# Engineering a nanobody against a Pseudoalteromonas HPt domain-containing protein

Target, the HPt domain-containing protein (possibly a single domain of it): MFNPNTIQQLKDDVGVDVLTQLMQVFLTESTKLVEQLTAKSVQQSEIERLAHSLKSCARSYGADQLADIAADIENAAKSSPELAIIESKISLLSEVHKKTLNSLPKLN

Starting nanobody: EVQLVESGGGLVKPGGSLRLSCAASGFTSDFDNMFWFRQAPGKEREFVSAIDFDGYINYADSVKGRFTISRDNAKNSLYLQMNSLRAEDTAVYYCVTLKHSSSSPKFYWGQGTLVTVSS

Folding the sequences together gives this model.
Amino acid sequence: MFNPNTIQQLKDDVGVDVLTQLMQVFLTESTKLVEQLTAKSVQQSEIERLAHSLKSCARSYGADQLADIAADIENAAKSSPELAIIESKISLLSEVHKKTLNSLPKLN
Amino acid sequence: EVQLVESGGGLVKPGGSLRLSCAASGFTSDFDNMFWFRQAPGKEREFVSAIDFDGYINYADSVKGRFTISRDNAKNSLYLQMNSLRAEDTAVYYCVTLKHSSSSPKFYWGQGTLVTVSS
Repeated sequence: MFNPNTIQQLKDDVGVDVLTQLMQVFLTESTKLVEQLTAKSVQQSEIERLAHSLKSCARSYGADQLADIAADIENAAKSSPELAIIESKISLLSEVHKKTLNSLPKLN
Repeated sequence: EVQLVESGGGLVKPGGSLRLSCAASGFTSDFDNMFWFRQAPGKEREFVSAIDFDGYINYADSVKGRFTISRDNAKNSLYLQMNSLRAEDTAVYYCVTLKHSSSSPKFYWGQGTLVTVSS
């Protein structure tokens, strides 16, 4: 679930100990964004922004599958006012996020 | 060129308070995440706190309830209010930001400000 080239670039940048701590921050931040996107109370006007934020953070840490589904949600929110289409994209999000959390890379 | 400059470090007695500031320059206001890290003598760098552009906050367990992170996006500034300071909080404190990129994410670090907690 994580791009090995991106992970290696981050290891080279900050080292294993710092990256291990940053991966925990990423998991917490991405969980909050997923909870906001999947909340029944989410405002349609916020979906594009939340999806953009999730896409950006996931891509930066190499969680490419999570970033791709977030990009699909962002694009659907931009191009379609129809909530059912947006909701169908969001329905995939929790499973992809769970798989991403379960696939944390070995950093050593 | 991105620059981060910390200030507000100093010597304080246990139980005291300090407020750290970080001035950011040479970049746009589009930094998504800002962090405080610290490094005690002889130890590895340790995560302290994070805040994203929307104000979502994380703290390390060791500082929860004592430290408060905040940011002022109009001034490109990051702050850390440190209360109930303990000897184990003695460290160099670093302001850190992640510039998100689809091809080359990069962390930028300040030079650090020293906090000493001692009787």

Numbering is sequential along each chain, without an antibody scheme. The site is helical. Target Leu10, Val14, Val18, Leu22, Val25 and Tyr61 offer a hydrophobic surface, met mainly by the binder's framework and CDR3 loop. Target Glu29, Lys32 and Arg49 form a charged region facing CDR1 and CDR2.

All structures and binding effects here come from computation and await testing by experiment. Each mutant is built on and compared with the template, the best design so far. Substitutions always refer to the binder.

## 1. p.Asn33Glu

In CDR1, Asn33 hydrogen-bonds to target Glu29. The substitution is predicted to strengthen binding, and this mutant becomes the template. Glu33 gives up the bond and sits near the like charge of target Glu29, so the contacts do not explain the gain.

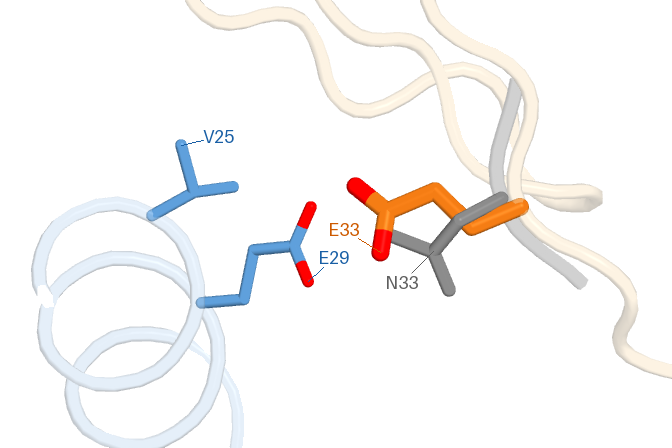
Substitution p.Asn33Glu beside target Val25 and Glu29, with the old side chain gray, the new one orange and target residues blue. Each close-up shows one of several predicted models, with close polar atoms joined by dashes; the description keeps to bonds found in a majority of the models.

## 2. p.Asp54Leu + p.Tyr56Leu + p.Phe107Leu

In CDR2, Asp54 forms a salt bridge with target Arg49, and Tyr56 rests on target Thr28, Glu29 and Lys32. In CDR3, Phe107 covers target Leu10, Val14, Leu22 and Tyr61.

The combination is computed to be neutral, and the template stands. Leu54 meets target Arg49, Leu50 and Ser53, Leu56 exchanges target Thr28 for Leu33, and Leu107 loses target Leu10 and Tyr61. Gains in one loop may offset losses in the other.

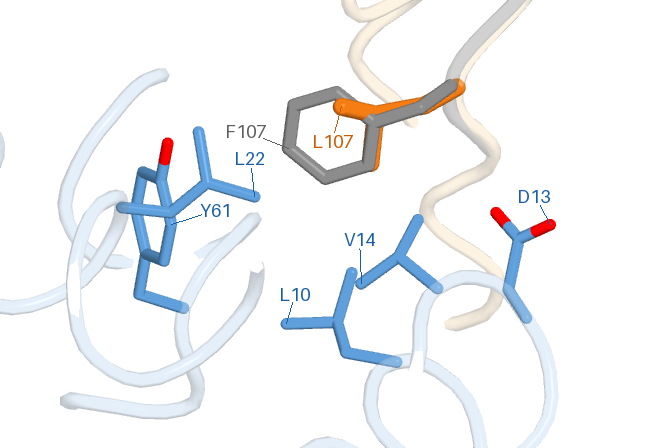
Substitution p.Phe107Leu among target Leu10, Val14, Leu22 and Tyr61.

## 3. p.Glu33Gln + p.Tyr56Val + p.Pro105Ser + p.Lys106Arg

Binder Glu33 and Tyr56 adjoin target Glu29. In CDR3, Pro105 lies against target Leu10 and Ser60, while Lys106 grazes target Asp13.

This mutant is predicted to weaken binding. Gln33 hydrogen-bonds to target Glu29, and Ser105 to the backbone of target Ser60. However, Val56 misses target Thr28 and binder His100 loses its bond to target Ser60, which may outweigh the additions.

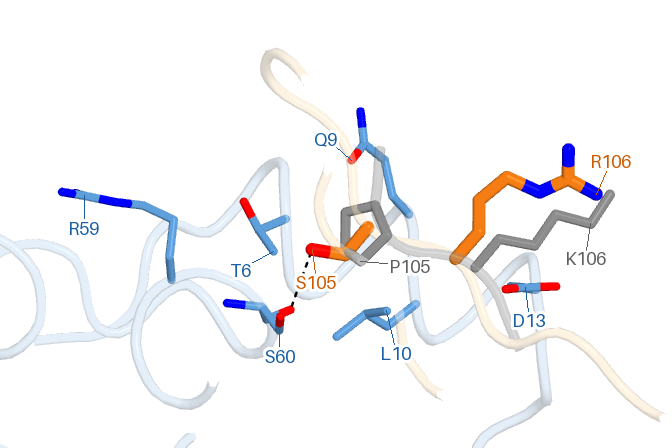
Substitutions p.Pro105Ser + p.Lys106Arg near target Leu10, Asp13 and Ser60.

## 4. p.Glu33Arg + p.His100Tyr + p.Pro105Ser + p.Phe107Asn

Binder Glu33 neighbors target Glu29, His100 hydrogen-bonds to target Ser60, and Pro105 and Phe107 share target Leu10. Replacing all four is predicted to impair binding severely. No reliable pose emerges, so new contacts cannot be assigned. Placing polar side chains against a hydrophobic surface is one plausible cost.

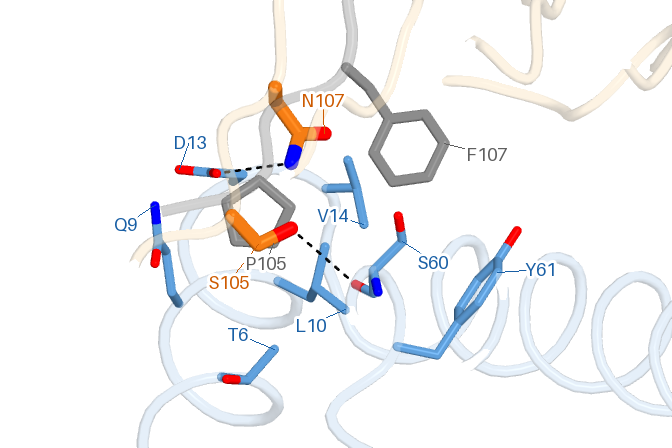
Substitutions p.Pro105Ser + p.Phe107Asn with target Leu10, Val14, Ser60 and Tyr61.

## 5. p.Glu33Gln + p.Tyr56Asp + p.Pro105Ser + p.Lys106Arg

Binder Glu33 and Tyr56 face the charged region, while Pro105 and Lys106 lie by target Leu10 and Asp13. The set is computed to be unfavorable. Salt bridges join Asp56 to target Lys32 and Arg106 to target Asp13, and Gln33 bonds to target Tyr61. Possible costs are repulsion between Asp56 and target Glu29, lost packing on target Leu10, and the loss of binder His100's hydrogen bond.

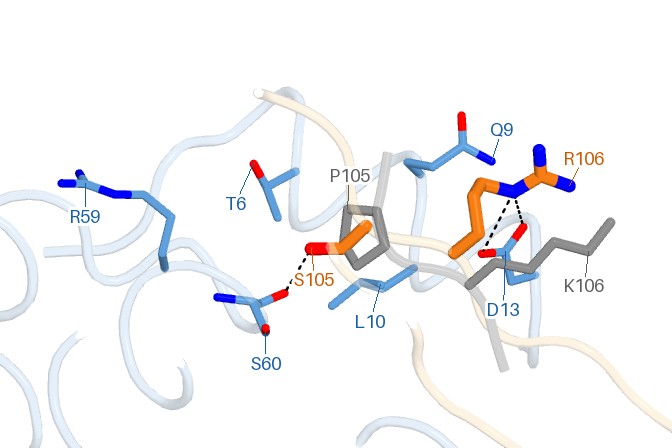
Substitutions p.Pro105Ser + p.Lys106Arg beside target Gln9, Asp13 and Ser60.

## 6. p.Phe31Leu + p.Ala50Val + p.Ser104Asn + p.Phe107Leu

Binder Phe31 contacts target His52, Ala50 skims target Val25 and Glu29, Ser104 brushes target Gln9, and Phe107 spans the hydrophobic surface.

Together the substitutions are predicted to weaken binding. Val50 packs against target Val25 and Asn104 bonds to target Gln9, but Leu31 has no stable partner and Leu107 loses target Leu10 and Tyr61. Removing the aromatic rings probably costs more than the new contacts return.

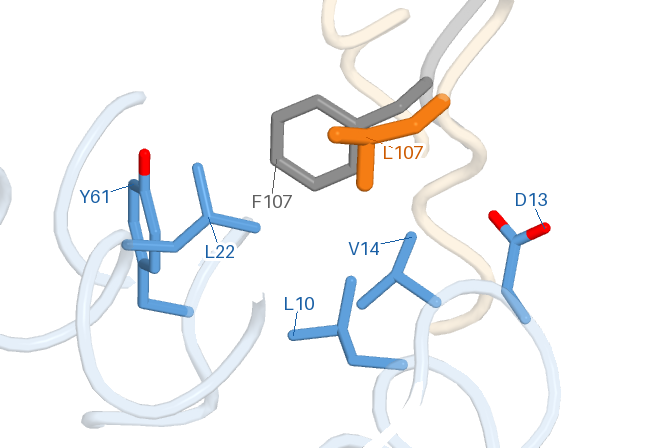
Substitution p.Phe107Leu facing target Leu10, Val14, Leu22 and Tyr61.

## 7. p.Glu33Leu + p.His100Ile + p.Phe107Trp

Binder Glu33 lies near target Glu29, His100 touches target Ser56 and Ser60, and Phe107 occupies the hydrophobic surface. This mutant is computed to be strongly unfavorable and cannot be placed confidently on the target. Isoleucine cannot make histidine's side-chain hydrogen bond and tryptophan may be too bulky, but neither effect is isolated.

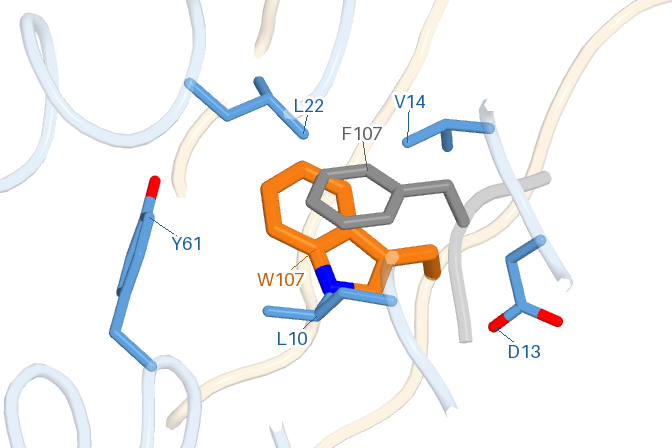
Substitution p.Phe107Trp with target Leu10, Val14, Leu22 and Tyr61.

## 8. p.Asp54Trp

Binder Asp54 pairs with target Arg49. Tryptophan here is predicted to impair binding. It lies against target Arg49 and hydrogen-bonds to target His52, but the salt bridge is gone. Binder Leu98 and Pro105 also lose target Tyr61 and Ser60, respectively, suggesting that the large ring disturbs packing elsewhere.

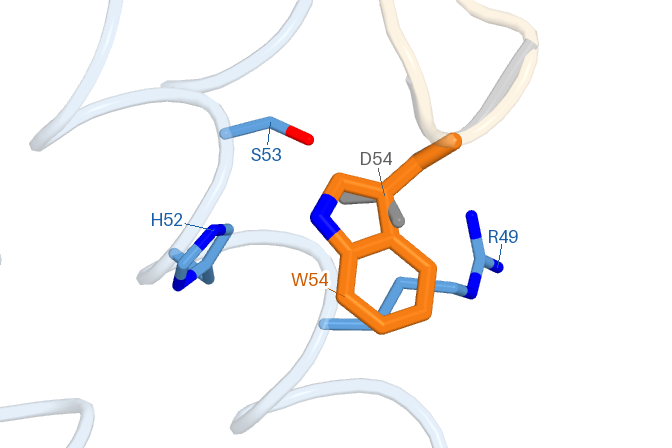
Substitution p.Asp54Trp near target Arg49, His52 and Ser53, with the old binder overlaid on the new pose.

## 9. p.Phe31Leu + p.Ala50Thr + p.Phe107Leu

Binder Phe31 meets target His52, Ala50 lightly touches target Val25 and Glu29, and Phe107 covers the hydrophobic surface. The result is computed to be unfavorable. Both leucines shed the same contacts as in mutant 6, and Thr50 adds none, again pointing to lost aromatic packing.

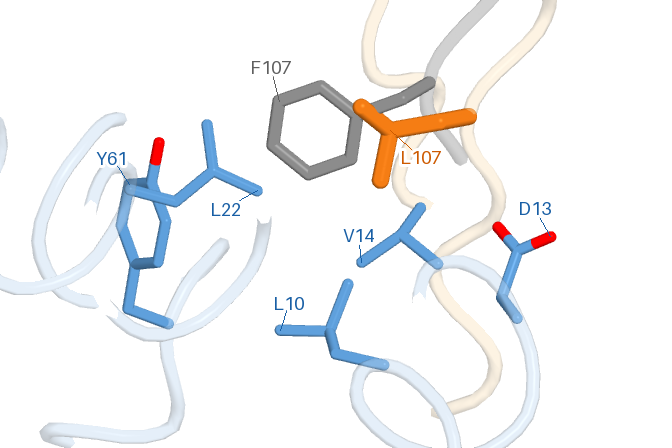
Substitution p.Phe107Leu beside target Leu10, Asp13, Val14, Leu22 and Tyr61.

## 10. p.Asp32Ala + p.Asp52Asn + p.Asp54Leu + p.Tyr56Gln

Binder Asp32 and Asp52 lack stable target contacts, Asp54 pairs with target Arg49, and Tyr56 rests on target Thr28, Glu29 and Lys32.

The combination is predicted to improve binding, and all four substitutions enter the template. Leu54 packs against target Arg49 and Ser53, Gln56 hydrogen-bonds to target Gln36, Asn52 grazes target Glu29 and Ser53, and Ala32 remains free. Binder Ile57 and Asn58 gain hydrogen bonds to target Lys32, and binder Phe53 reaches target His52. A less acidic CDR2 may settle better beside target Glu29, though no single substitution can take the credit.

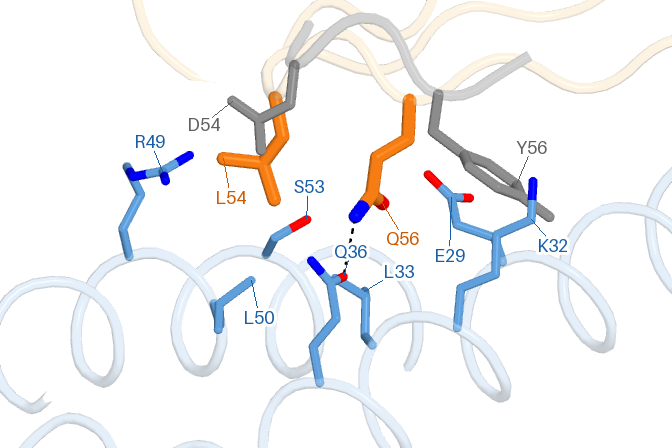
Substitutions p.Asp54Leu + p.Tyr56Gln among target Lys32, Gln36, Arg49 and Ser53.

## 11. p.Leu98Trp

In CDR3, Leu98 touches target Tyr61. Enlarging it is predicted to weaken binding. Trp98 instead meets target Ser56, Cys57 and Ser60, while binder His100 loses its hydrogen bonds and some packing there. The ring appears to displace a useful neighbor.

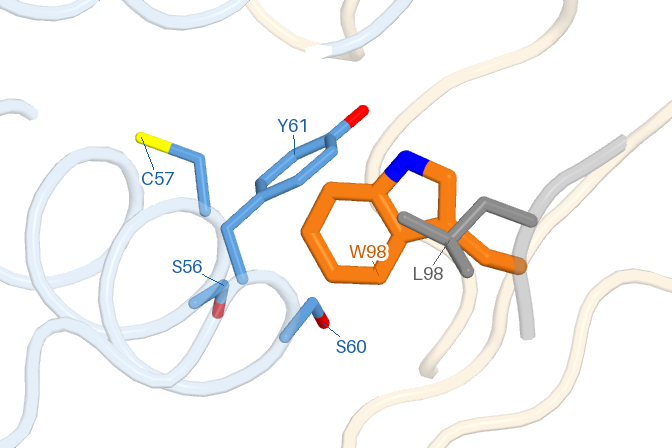
Substitution p.Leu98Trp near target Ser56, Cys57, Ser60 and Tyr61.

## 12. p.Asn52Lys

Binder Asn52 just reaches target Glu29 and Ser53. Lysine is computed to be unfavorable. It lies against target Glu29 without forming a salt bridge, and binder Phe53 loses target His52 and Ser53. The longer side chain may unsettle the loop.

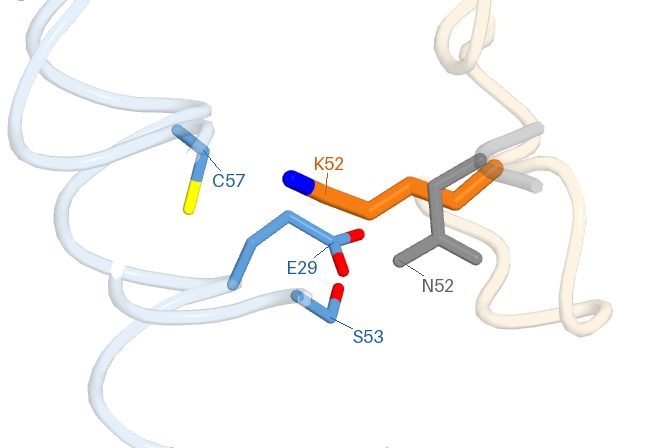
Substitution p.Asn52Lys with target Glu29, Ser53 and Cys57.

## 13. p.Leu54Tyr + p.Gln56Tyr + p.Ser102Glu

Binder Leu54 contacts target Arg49 and Ser53, Gln56 bonds to target Gln36, and Ser102 touches target Arg59. This mutant is predicted to impair binding. Tyr54 retains only target Arg49, Tyr56 has no lasting contact, and Glu102 stays against target Arg59. The hydrogen bonds to target Lys32 also disappear, suggesting that the tyrosines together fit this loop poorly.

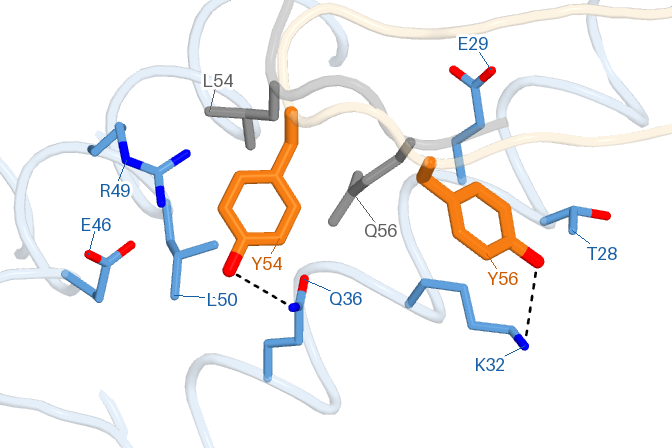
Substitutions p.Leu54Tyr + p.Gln56Tyr near target Lys32, Gln36 and Arg49.

## 14. p.Phe35Asn + p.Ser101Glu + p.Pro105Ser

Binder Phe35 rests on target Leu22, the Ser101 backbone bonds to target Ser60, and Pro105 meets target Leu10 and Ser60. These substitutions are predicted to weaken binding. Asn35 scarcely reaches target Leu22, Glu101 disengages, and Ser105 trades packing for a bond to the backbone of target Ser60. Reduced hydrophobic coverage is a likely cause.

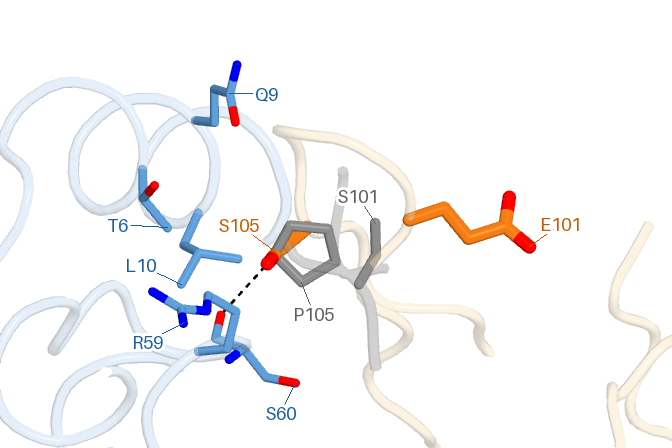
Substitutions p.Ser101Glu + p.Pro105Ser beside target Leu10, Arg59 and Ser60.

## 15. p.Phe31Asn + p.Ala50Arg + p.Ile57Arg + p.Ser104Asn

In this template, Phe31 has no stable target contact. Ala50 skims target Val25, the Ile57 backbone bonds to target Lys32, and Ser104 brushes target Gln9.

The set is computed to be highly unfavorable, although Arg50 forms a salt bridge with target Glu29 and Asn104 bonds to target Gln9. Binder positions 57 and 58 lose their bonds to target Lys32, perhaps because the added positive charges repel it.

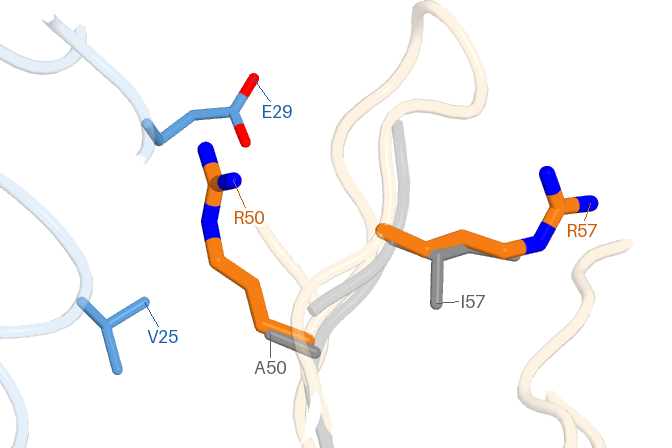
Substitutions p.Ala50Arg + p.Ile57Arg with target Val25 and Glu29.

## 16. p.Ser29Phe + p.Ala50Met + p.Ile57Thr

Binder Ser29 has no stable target contact, Ala50 grazes target Val25, and the Ile57 backbone bonds to target Lys32.

This mutant is predicted to strengthen binding and becomes the template. Met50 packs against target Val25 and Glu29, while neither Phe29 nor Thr57 engages the target steadily. The bonds to target Lys32 are lost, but binder Phe53, Leu98 and Pro105 gain packing. Methionine plausibly fills space that alanine leaves empty, although its effect is not isolated.

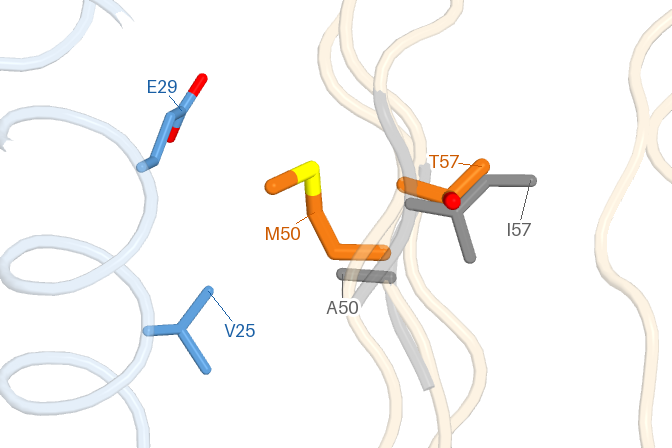
Substitutions p.Ala50Met + p.Ile57Thr with target Val25 and Glu29.

## 17. p.Leu98Met

Binder Leu98 now touches target Ser60 and Tyr61. Methionine is predicted to leave binding about the same, so leucine stays. Met98 keeps both partners, suggesting that the position tolerates hydrophobic side chains of similar size.

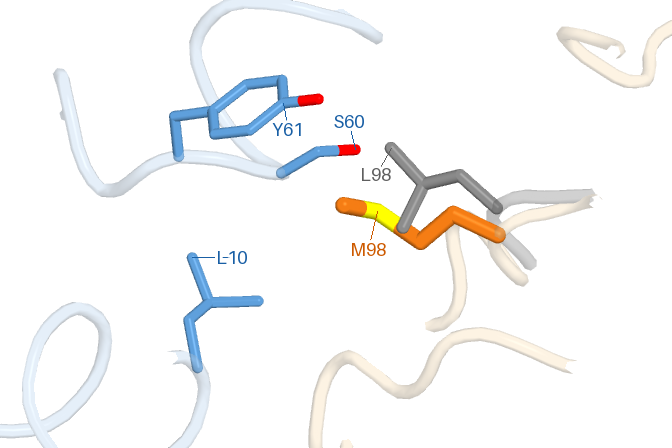
Substitution p.Leu98Met near target Leu10, Ser60 and Tyr61.

## 18. p.Asn52Ala

Binder Asn52 now hydrogen-bonds to target Glu29. Alanine is predicted to weaken binding greatly. Ala52 touches target Glu29 without that bond, the pose shifts, and framework Phe37 loses target Leu22. The amide probably helps hold the binder in register.

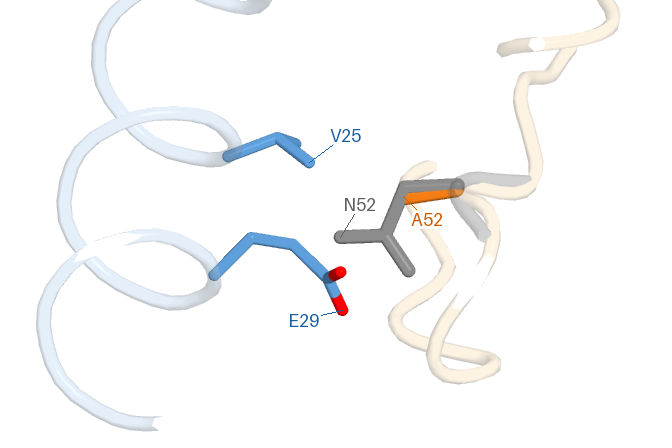
Substitution p.Asn52Ala beside target Val25 and Glu29, with the old binder overlaid on the new pose.

## The final design and what the target wants

Mutant 16 is the best design, with a confidently modelled interface and predicted binding far better than at the start. It carries p.Ser29Phe + p.Asp32Ala + p.Asn33Glu + p.Ala50Met + p.Asp52Asn + p.Asp54Leu + p.Tyr56Gln + p.Ile57Thr.

Final nanobody: EVQLVESGGGLVKPGGSLRLSCAASGFTFDFAEMFWFRQAPGKEREFVSMINFLGQTNYADSVKGRFTISRDNAKNSLYLQMNSLRAEDTAVYYCVTLKHSSSSPKFYWGQGTLVTVSS

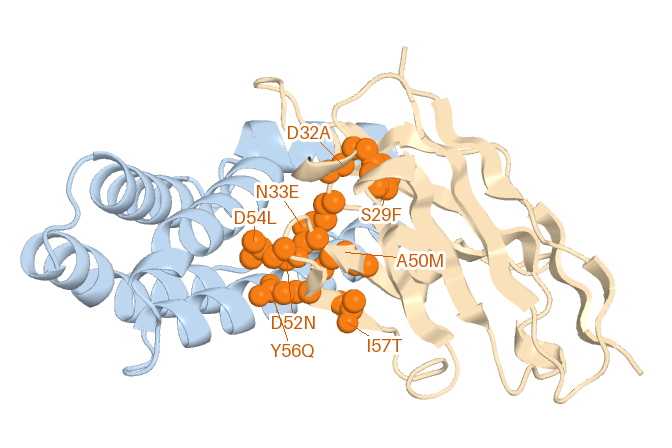
The final complex, with the target pale blue, the binder pale orange and side chains that differ from the start as orange spheres.

The predictions favor keeping the target's hydrophobic surface covered by binder Phe35, Phe37, Phe47, Pro105 and Phe107, with leucine or methionine at 98. Binder Arg45 adds hydrogen bonds to target Val14 and Gln21, and binder His100 to target Ser60.

Against the charged region, they favor neutral CDR2 side chains: hydrophobic Met50 and Leu54 packing alongside Phe53, and the amides Asn52 and Gln56 bonding to target Glu29 and Gln36. Asn52 has the most direct support, since the other CDR2 replacements are tested only in groups. Binder Glu33 is favored over asparagine for reasons the contacts do not reveal.

The predictions disfavor tryptophan at binder positions 54 and 98, alanine or lysine at 52, and combinations that put serine at 105, replace His100 and Phe107 together, or place arginines at 50 and 57. A new salt bridge or hydrogen bond is no assurance of better predicted binding when existing contacts are lost with it.